The C2 domain of bovine synaptotagmin-like protein 2 presents a mixed surface: greasy side chains lie among charges, amides and exposed backbone, so a binder has to cover the former without leaving the latter short of partners. Here a 70-residue minibinder is varied against it, each candidate being built from the best design so far, the template. All structures and binding outcomes are computed predictions, not measurements.

Target: VKGSIQFAIDYVDSLKELHVFVAQCKDLAAADIKKQRSDPYVKTYLLPDKGKMGKKKTLVVKKTLNPVYNEILRYKINKQILKTQKLNLSVWHRDTFKRNSFLGEVELDLETWDWDNKQNKQLKWY

Starting binder: QDSRDREAGRMIPQILRPRGDRTLYLNLTRYGDRVTIAIIIFDPDGLRLEKVSVPAADAAAVARRIEAAN

Here is the predicted structure of the unmutated complex.
């Protein structure tokens, strides 16, 4: 996949919520080859999606390969269940007239995620 | 949903300040004559996000005050 995405995750025990902070992407592939740009957004899932929490999405940032989001996506979920899941983040180009185009993805295995490591609560580029 | 679309901002360099158990992240993004300052605090008890929009001329001063206060 081309480009990178900067995000952080944190589980807030008092709220029973997974928080996914999506900061930005850089150097994304251009879905509009002629204009060398995309209208990107980030889509997240917790997988498997048996609880019907569905996808969550950032807003679309138009006409850029380097979108800035600064958005938190939140999942209400028990921590024990969360530890059996994977977090998928995918980046897409929104197309008004055609199917949206896939630009890349990152997947984290939350079963093996070290929740006690504070480096894992920090913003990282992936 | 077109009505929720954002224009691309011009990114100003990020500020990342470790402070013991906390880390302060400031992102300044310019949209025309205004700057949005995203304030993210990584705290052992949770992640906090605030956003303010200020005139671009004021952005550096406001960012410095936010950094000093946190």
């Amino acid at each position: 996949v081309k480009g990178s995405i900067q995000f952080a995750i944190d589980y807030v025990d008092s709220l029973k919520e997974l928080h996914v902070f999506v900061a930005q992407c850089k150097d994304l592939a251009a879905a509009d080859i002629k204009k060398q740009r995309s209208d990107p957004y980030v889509k997240t899932y917790l997988l498997p999606d048996k609880g019907k929490m569905g996808k969550k999405k950032t807003l679309v940032v138009k006409k850029t390969l380097n979108p800035v989001y600064n958005e938190i996506l939140r999942y209400k979920i028990n921590k024990q269940i969360l530890k059996t899941q994977k977090l998928n983040l995918s980046v897409w180009h929104r197309d008004t007239f055609k199917r949206n185009s896939f630009l890349g993805e990152v997947e984290l295995d939350l079963e093996t995620w070290d929740w006690d490591n504070k480096q894992n609560k920090q913003l990282k580029w992936y | 949903q077109d009505s929720r679309d954002r224009e691309a901002g011009r990114m100003i360099p990020q500020i990342l300040r470790p402070r013991g158990d906390r880390t302060l992240y400031l992102n300044l993004t310019r949209y025309g004559d205004r700057v949005t300052i995203a304030i993210i605090i990584f705290d052992p008890d949770g992640l906090r996000l605030e956003k303010v929009s200020v005139p671009a001329a004021d952005a550096a001063a406001v960012a410095r005050r936010i950094e000093a206060a946190n």

The first candidate changes threonine 29 to valine in the binder's second strand, and predicted affinity increases. Both side chains rest against the target's Val68, but valine replaces a hydroxyl with a methyl, probably a better match for that nonpolar neighbour. This becomes the template.

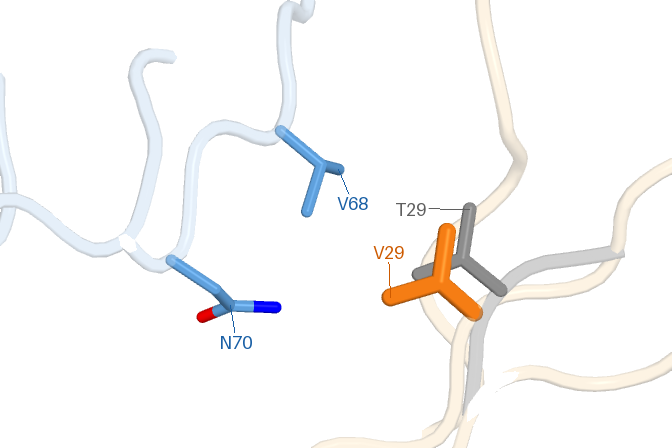
Threonine 29 to valine, with the old side chain gray, the new one orange, and target Val68 and Asn70 blue. Dashes in these pictures mark polar contacts in a single prediction; the text counts only contacts that most of the models share.

Changing alanine 8 to isoleucine, valine 29 to isoleucine and leucine 49 to phenylalanine is expected to reduce affinity greatly. The original residues touch target Thr64, Val68 and the Phe21/Ile72 pair, respectively. All three grow, so crowding is plausible, but no reliable binding geometry emerges to show where.

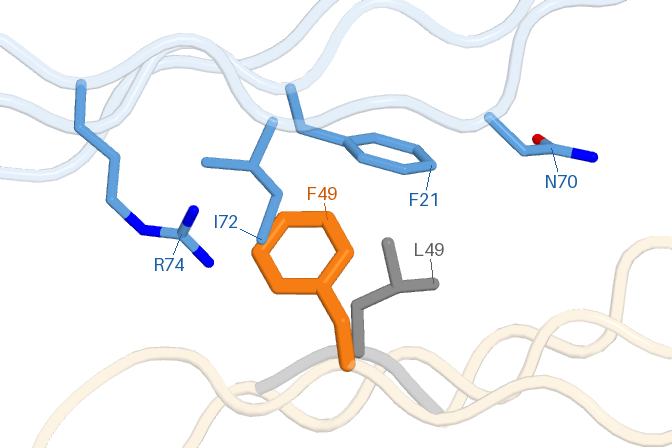
Leucine 49 to phenylalanine, overlaid on the earlier pose beside target Phe21, Asn70, Ile72 and Arg74.

With alanine 8 to proline, leucine 16 to glutamate and glutamate 50 to arginine, the candidate comes out ahead in the prediction. Pro8 keeps the contact with target Thr64 and may stiffen the binder's N-terminal loop. On the binder's strands, Glu16 only grazes target Gln122 and Arg50 has no steady partner. The credit cannot be divided, and all three carry forward.

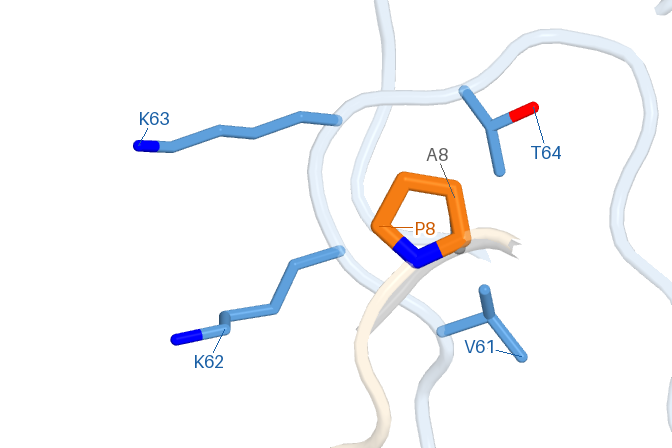
Alanine 8 to proline, beside target Val61 through Thr64.

Tyrosine 25 to asparagine, in the second strand, leaves predicted affinity about the same. Tyrosine lies against target Leu123 and hydrogen-bonds to its backbone, whereas asparagine hardly reaches it. A new contact between binder Phe42 and target Gln122 may compensate. The template keeps tyrosine.

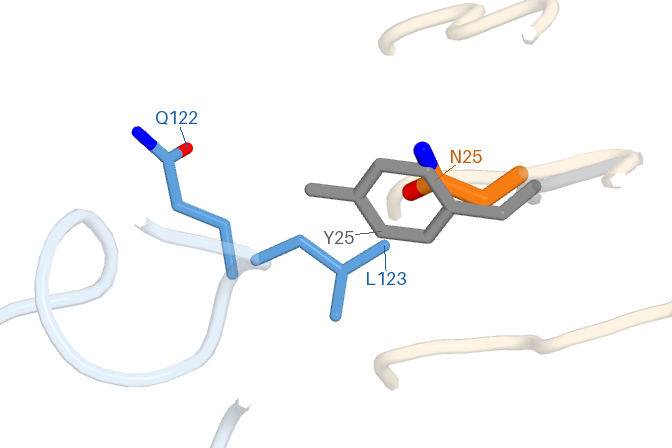
Tyrosine 25 to asparagine, with target Gln122 and Leu123.

A candidate combining methionine 11 to leucine, glutamate 16 to glutamine and valine 29 to threonine is expected to be a much weaker binder. In the first strand, methionine spans target Gln24 and Val68, while leucine reaches only Val68. Binder position 16 stays peripheral. Restoring threonine undoes the earlier gain and probably accounts for part of the loss.

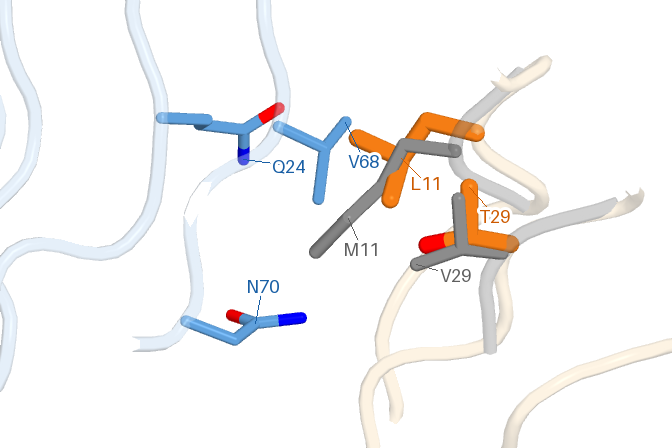
Methionine 11 to leucine and valine 29 to threonine, with target Gln24, Val68 and Asn70.

Proline 13 to alanine, proline 18 to threonine and alanine 57 to glutamate together are expected to enhance affinity greatly. Contacts explain little: Thr18 brushes target Gln122, Ala13 and the helical Glu57 have no steady partner, and binder Leu47 picks up target Asp10. Removing two prolines restores backbone NH groups and might regularize the first strand. All three changes enter the template.

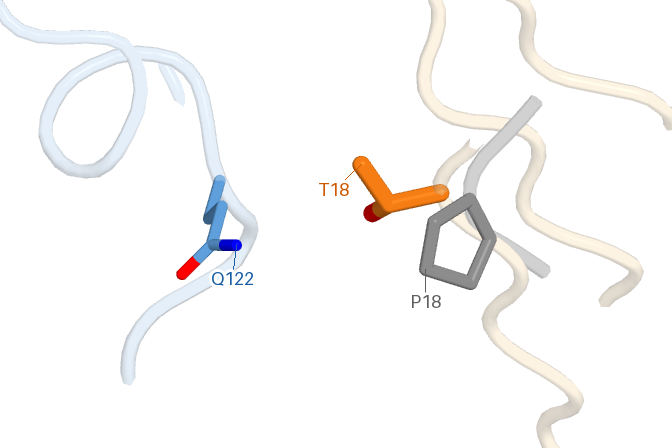
Proline 18 to threonine, near target Gln122.

On changing arginine 6 to proline, aspartate 45 to asparagine and glycine 46 to arginine, predicted affinity decreases sharply. Binder Arg6 pairs its backbone with target Val60 and Lys62, lies against Leu59 and Tyr69, hydrogen-bonds to the Val68 and Tyr69 backbone, and forms a salt bridge with Glu71. Proline, lacking both the charge and a backbone NH, keeps none of this. It is the likeliest cause, since the other two loop positions only skim the target.

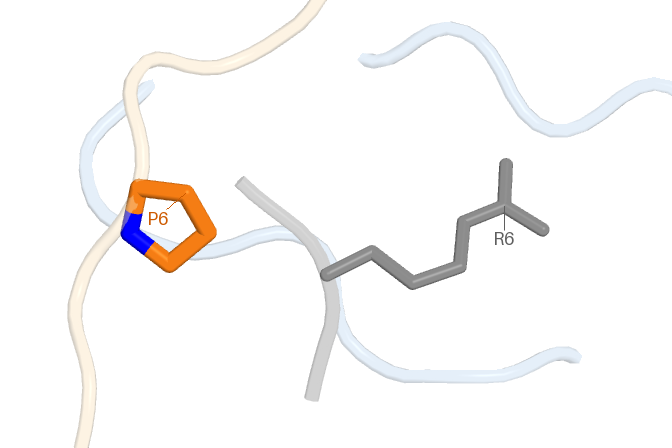
Arginine 6 to proline, with the old binder overlaid on the new pose.

Tyrosine 25 to asparagine, alanine 38 to aspartate and leucine 47 to tyrosine put the candidate far behind in the prediction. The binder docks differently, with position 47 leaving target Asp10 and Ile72 for Val60, Lys62 and Arg94. Asn25 alone is tolerated in an earlier template, so suspicion falls on the bulkier Tyr47 or on the charge of Asp38, where alanine fits against target Asn70.

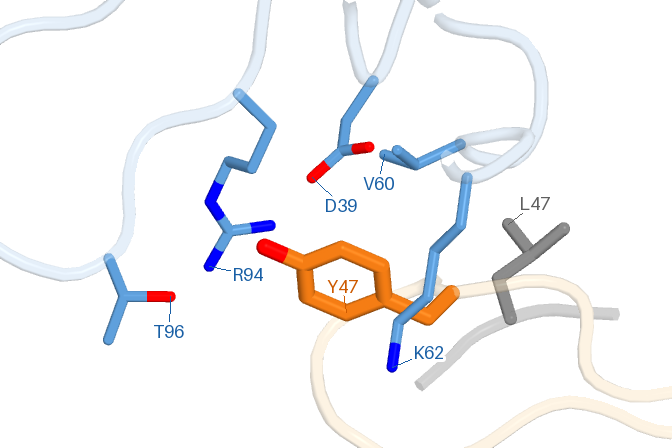
Leucine 47 to tyrosine, with the old binder overlaid on the new pose near target Val60, Lys62 and Arg94.

Glutamate 7 to leucine is expected to reduce affinity. This loop residue trades a salt bridge with target Lys62 for a glancing contact with Val61, suggesting that charge is worth more here than hydrophobic surface.

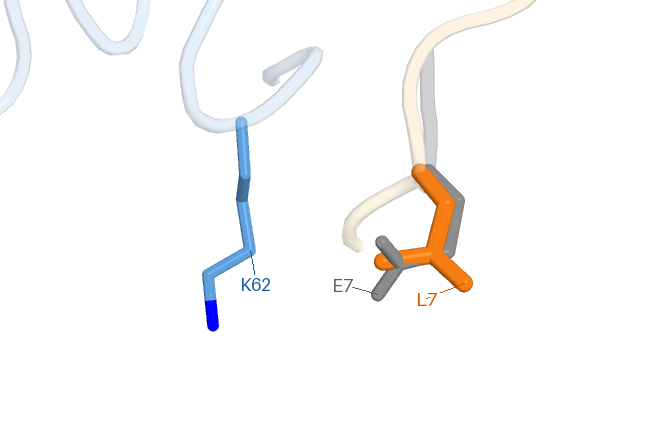
Glutamate 7 to leucine, beside target Lys62.

Changing aspartate 43 to glutamate makes no real difference to predicted affinity. Either acid sits in a loop at the fringe of target Asp10 and Lys121, and the extra methylene finds nothing new. The template stays.

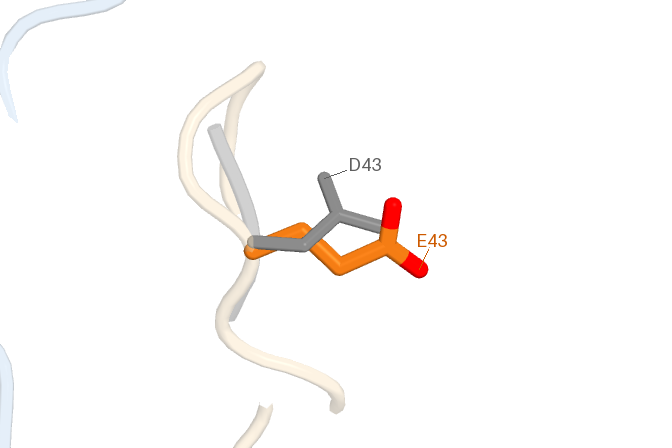
Aspartate 43 to glutamate on the binder.

With lysine 51 to threonine, in the fourth strand, predicted affinity decreases steeply. Lysine lies along target Asn70 and hydrogen-bonds to its backbone. Threonine is presumably too short to do so, although the candidate has no dependable pose to inspect.

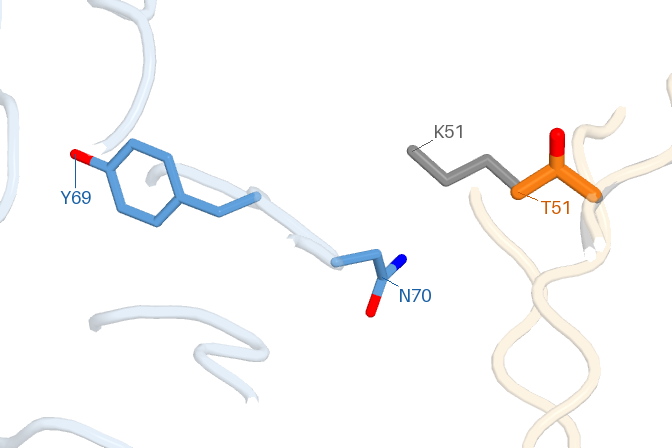
Lysine 51 to threonine, overlaid on the earlier pose beside target Tyr69 and Asn70.

Arginine 6 to tryptophan is expected to give a far weaker binder. Tryptophan holds no steady contact, and the binder's neighbouring Arg4 and Asp5 lose target Leu59, Lys62 and Arg94. Unlike proline, it retains a backbone NH, so the arginine side chain itself appears to anchor this loop.

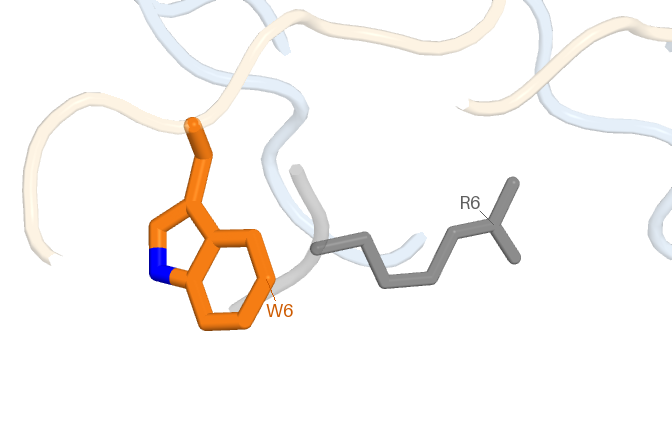
Arginine 6 to tryptophan, with the old binder overlaid on the new pose.

The combination of glycine 9 to alanine, phenylalanine 42 to glutamine and aspartate 45 to glutamate comes out far behind in the prediction. Gln42 gives up the target's Ala8 but hydrogen-bonds to its Lys121 backbone, while binder Glu45 remains marginal. The binder's Arg4 and Pro8 also lose contacts, hinting that their loop needs glycine's flexibility, though that change is not isolated.

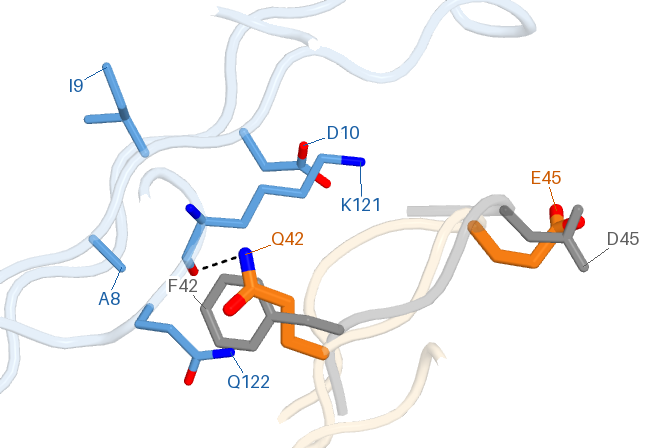
Phenylalanine 42 to glutamine and aspartate 45 to glutamate, with target Ala8, Asp10 and Lys121.

For leucine 49 to asparagine, predicted affinity decreases. Leucine covers target Phe21 and Ile72 from the fourth strand. Asparagine abandons Phe21 and bonds to the target's Asn70 backbone, while binder Lys51 loses its own bond there. The new hydrogen bond thus seems merely to replace an existing one.

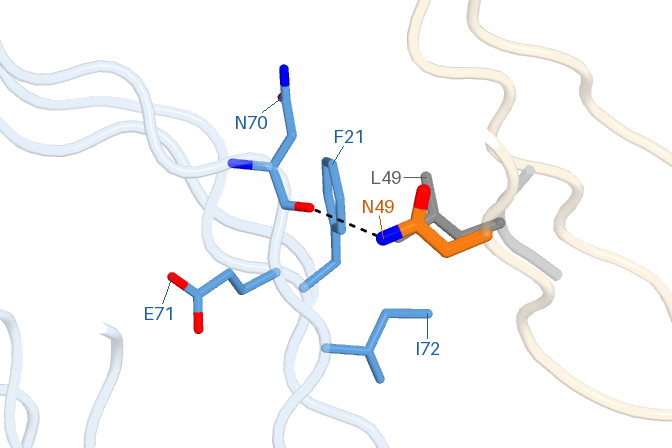
Leucine 49 to asparagine, with target Phe21, Asn70 and Ile72.

Arginine 30 to glutamine, isoleucine 40 to valine and leucine 49 to tyrosine are together expected to reduce affinity. Position 30 has no steady contact, and Val40 still meets target Phe21. Tyr49, like asparagine, bonds to the target's Asn70 backbone as binder Lys51 lets go, so the same competition may be at work.

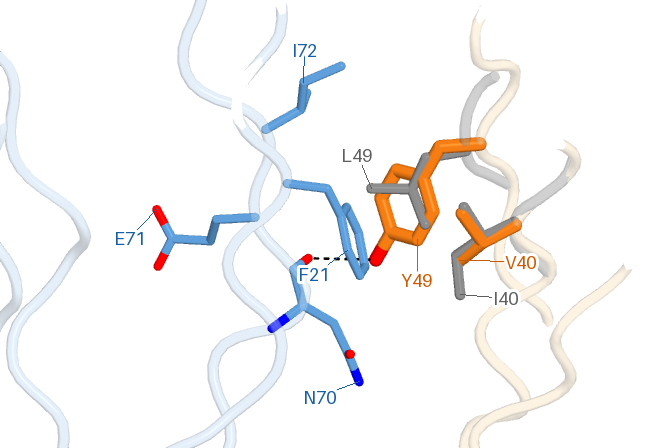
Leucine 49 to tyrosine and isoleucine 40 to valine, with target Phe21, Asn70 and Ile72.

Changing isoleucine 40 to tryptophan, in the third strand, lowers predicted affinity greatly. The indole reaches beyond target Phe21 to Val22, Ala23, Asn70 and Leu123, but binder Tyr25 loses its hydrogen bond and binder Leu47 loses target Ile72. The large ring probably gains contacts at the expense of the surrounding fit.

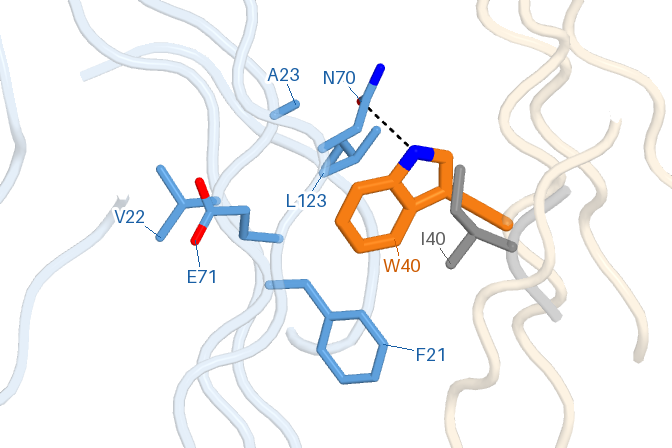
Isoleucine 40 to tryptophan, among target Phe21, Val22, Ala23, Asn70 and Leu123.

A candidate with glutamate 7 to asparagine, proline 8 to valine and aspartate 21 to arginine is expected to bind much more weakly. Val8 still touches target Thr64, but the salt bridges from binder positions 7 and 5 to target Lys62 and Arg94 disappear. Arg21 also brings positive charge near target Lys118. Both loop loosening and repulsion could contribute.

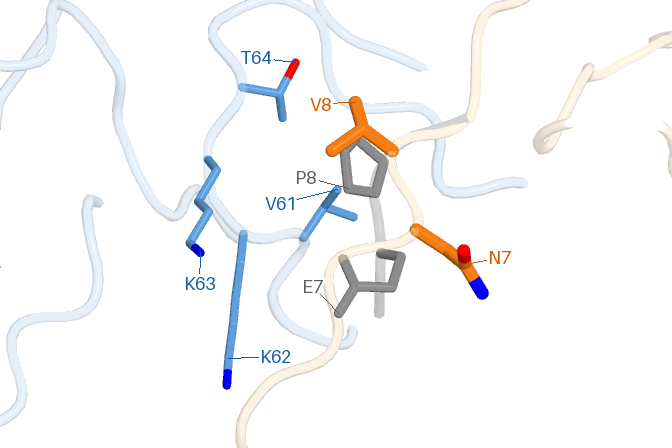
Proline 8 to valine and glutamate 7 to asparagine, beside target Val61 through Thr64.

Aspartate 5 to serine, glutamine 14 to serine and phenylalanine 42 to glutamine come out roughly level with the template in the prediction. The salt bridge to target Arg94 and the hydrogen bond to target Gln6 vanish, perhaps offset by new backbone bonds to the target's Val60, His19 and Lys121. Gln42 is evidently tolerable in this company, but the template is retained.

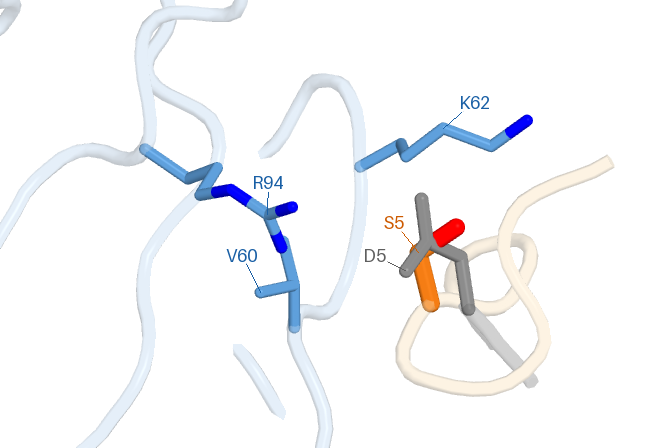
Aspartate 5 to serine, with target Val60, Lys62 and Arg94.

The best design overall carries Pro8, Ala13, Glu16, Thr18, Val29, Arg50 and Glu57. Its interface is confidently modelled, and it is expected to be a much stronger binder than the starting design.

Final binder: QDSRDREPGRMIAQIERTRGDRTLYLNLVRYGDRVTIAIIIFDPDGLRLRKVSVPAEDAAAVARRIEAAN

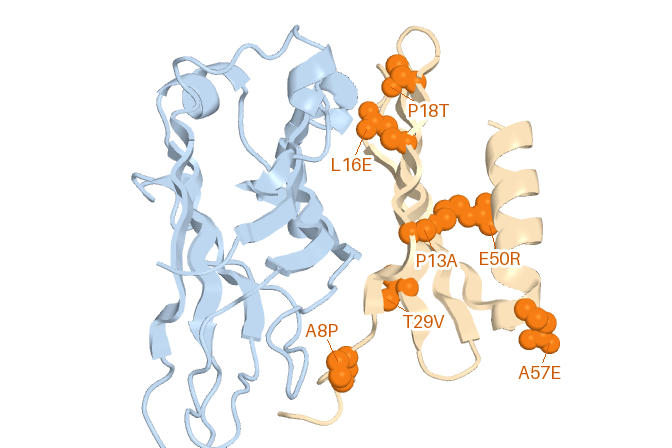
The final complex, with the target pale blue, the binder pale orange and the changed side chains as orange spheres.

The predictions favor a binder loop anchored by arginine at position 6, pairing with the target's backbone and Glu71, with an acid at 7 for target Lys62. On the binder's sheet they favor lysine at 51 reaching the target's Asn70 backbone, and moderately sized aliphatic residues: valine at 29 against target Val68, and isoleucine at 40 and leucine at 49 around target Phe21. Proline at 8 and a first strand without prolines at 13 and 18 also look useful, though only combined changes support them. Binder positions 25 and 43 each tolerate the substitution tried. The changes to avoid are replacing binder Arg6, shortening Lys51, removing the charge at 7, adding a large ring at 40, and putting a group at 49 that competes for the target's Asn70 backbone.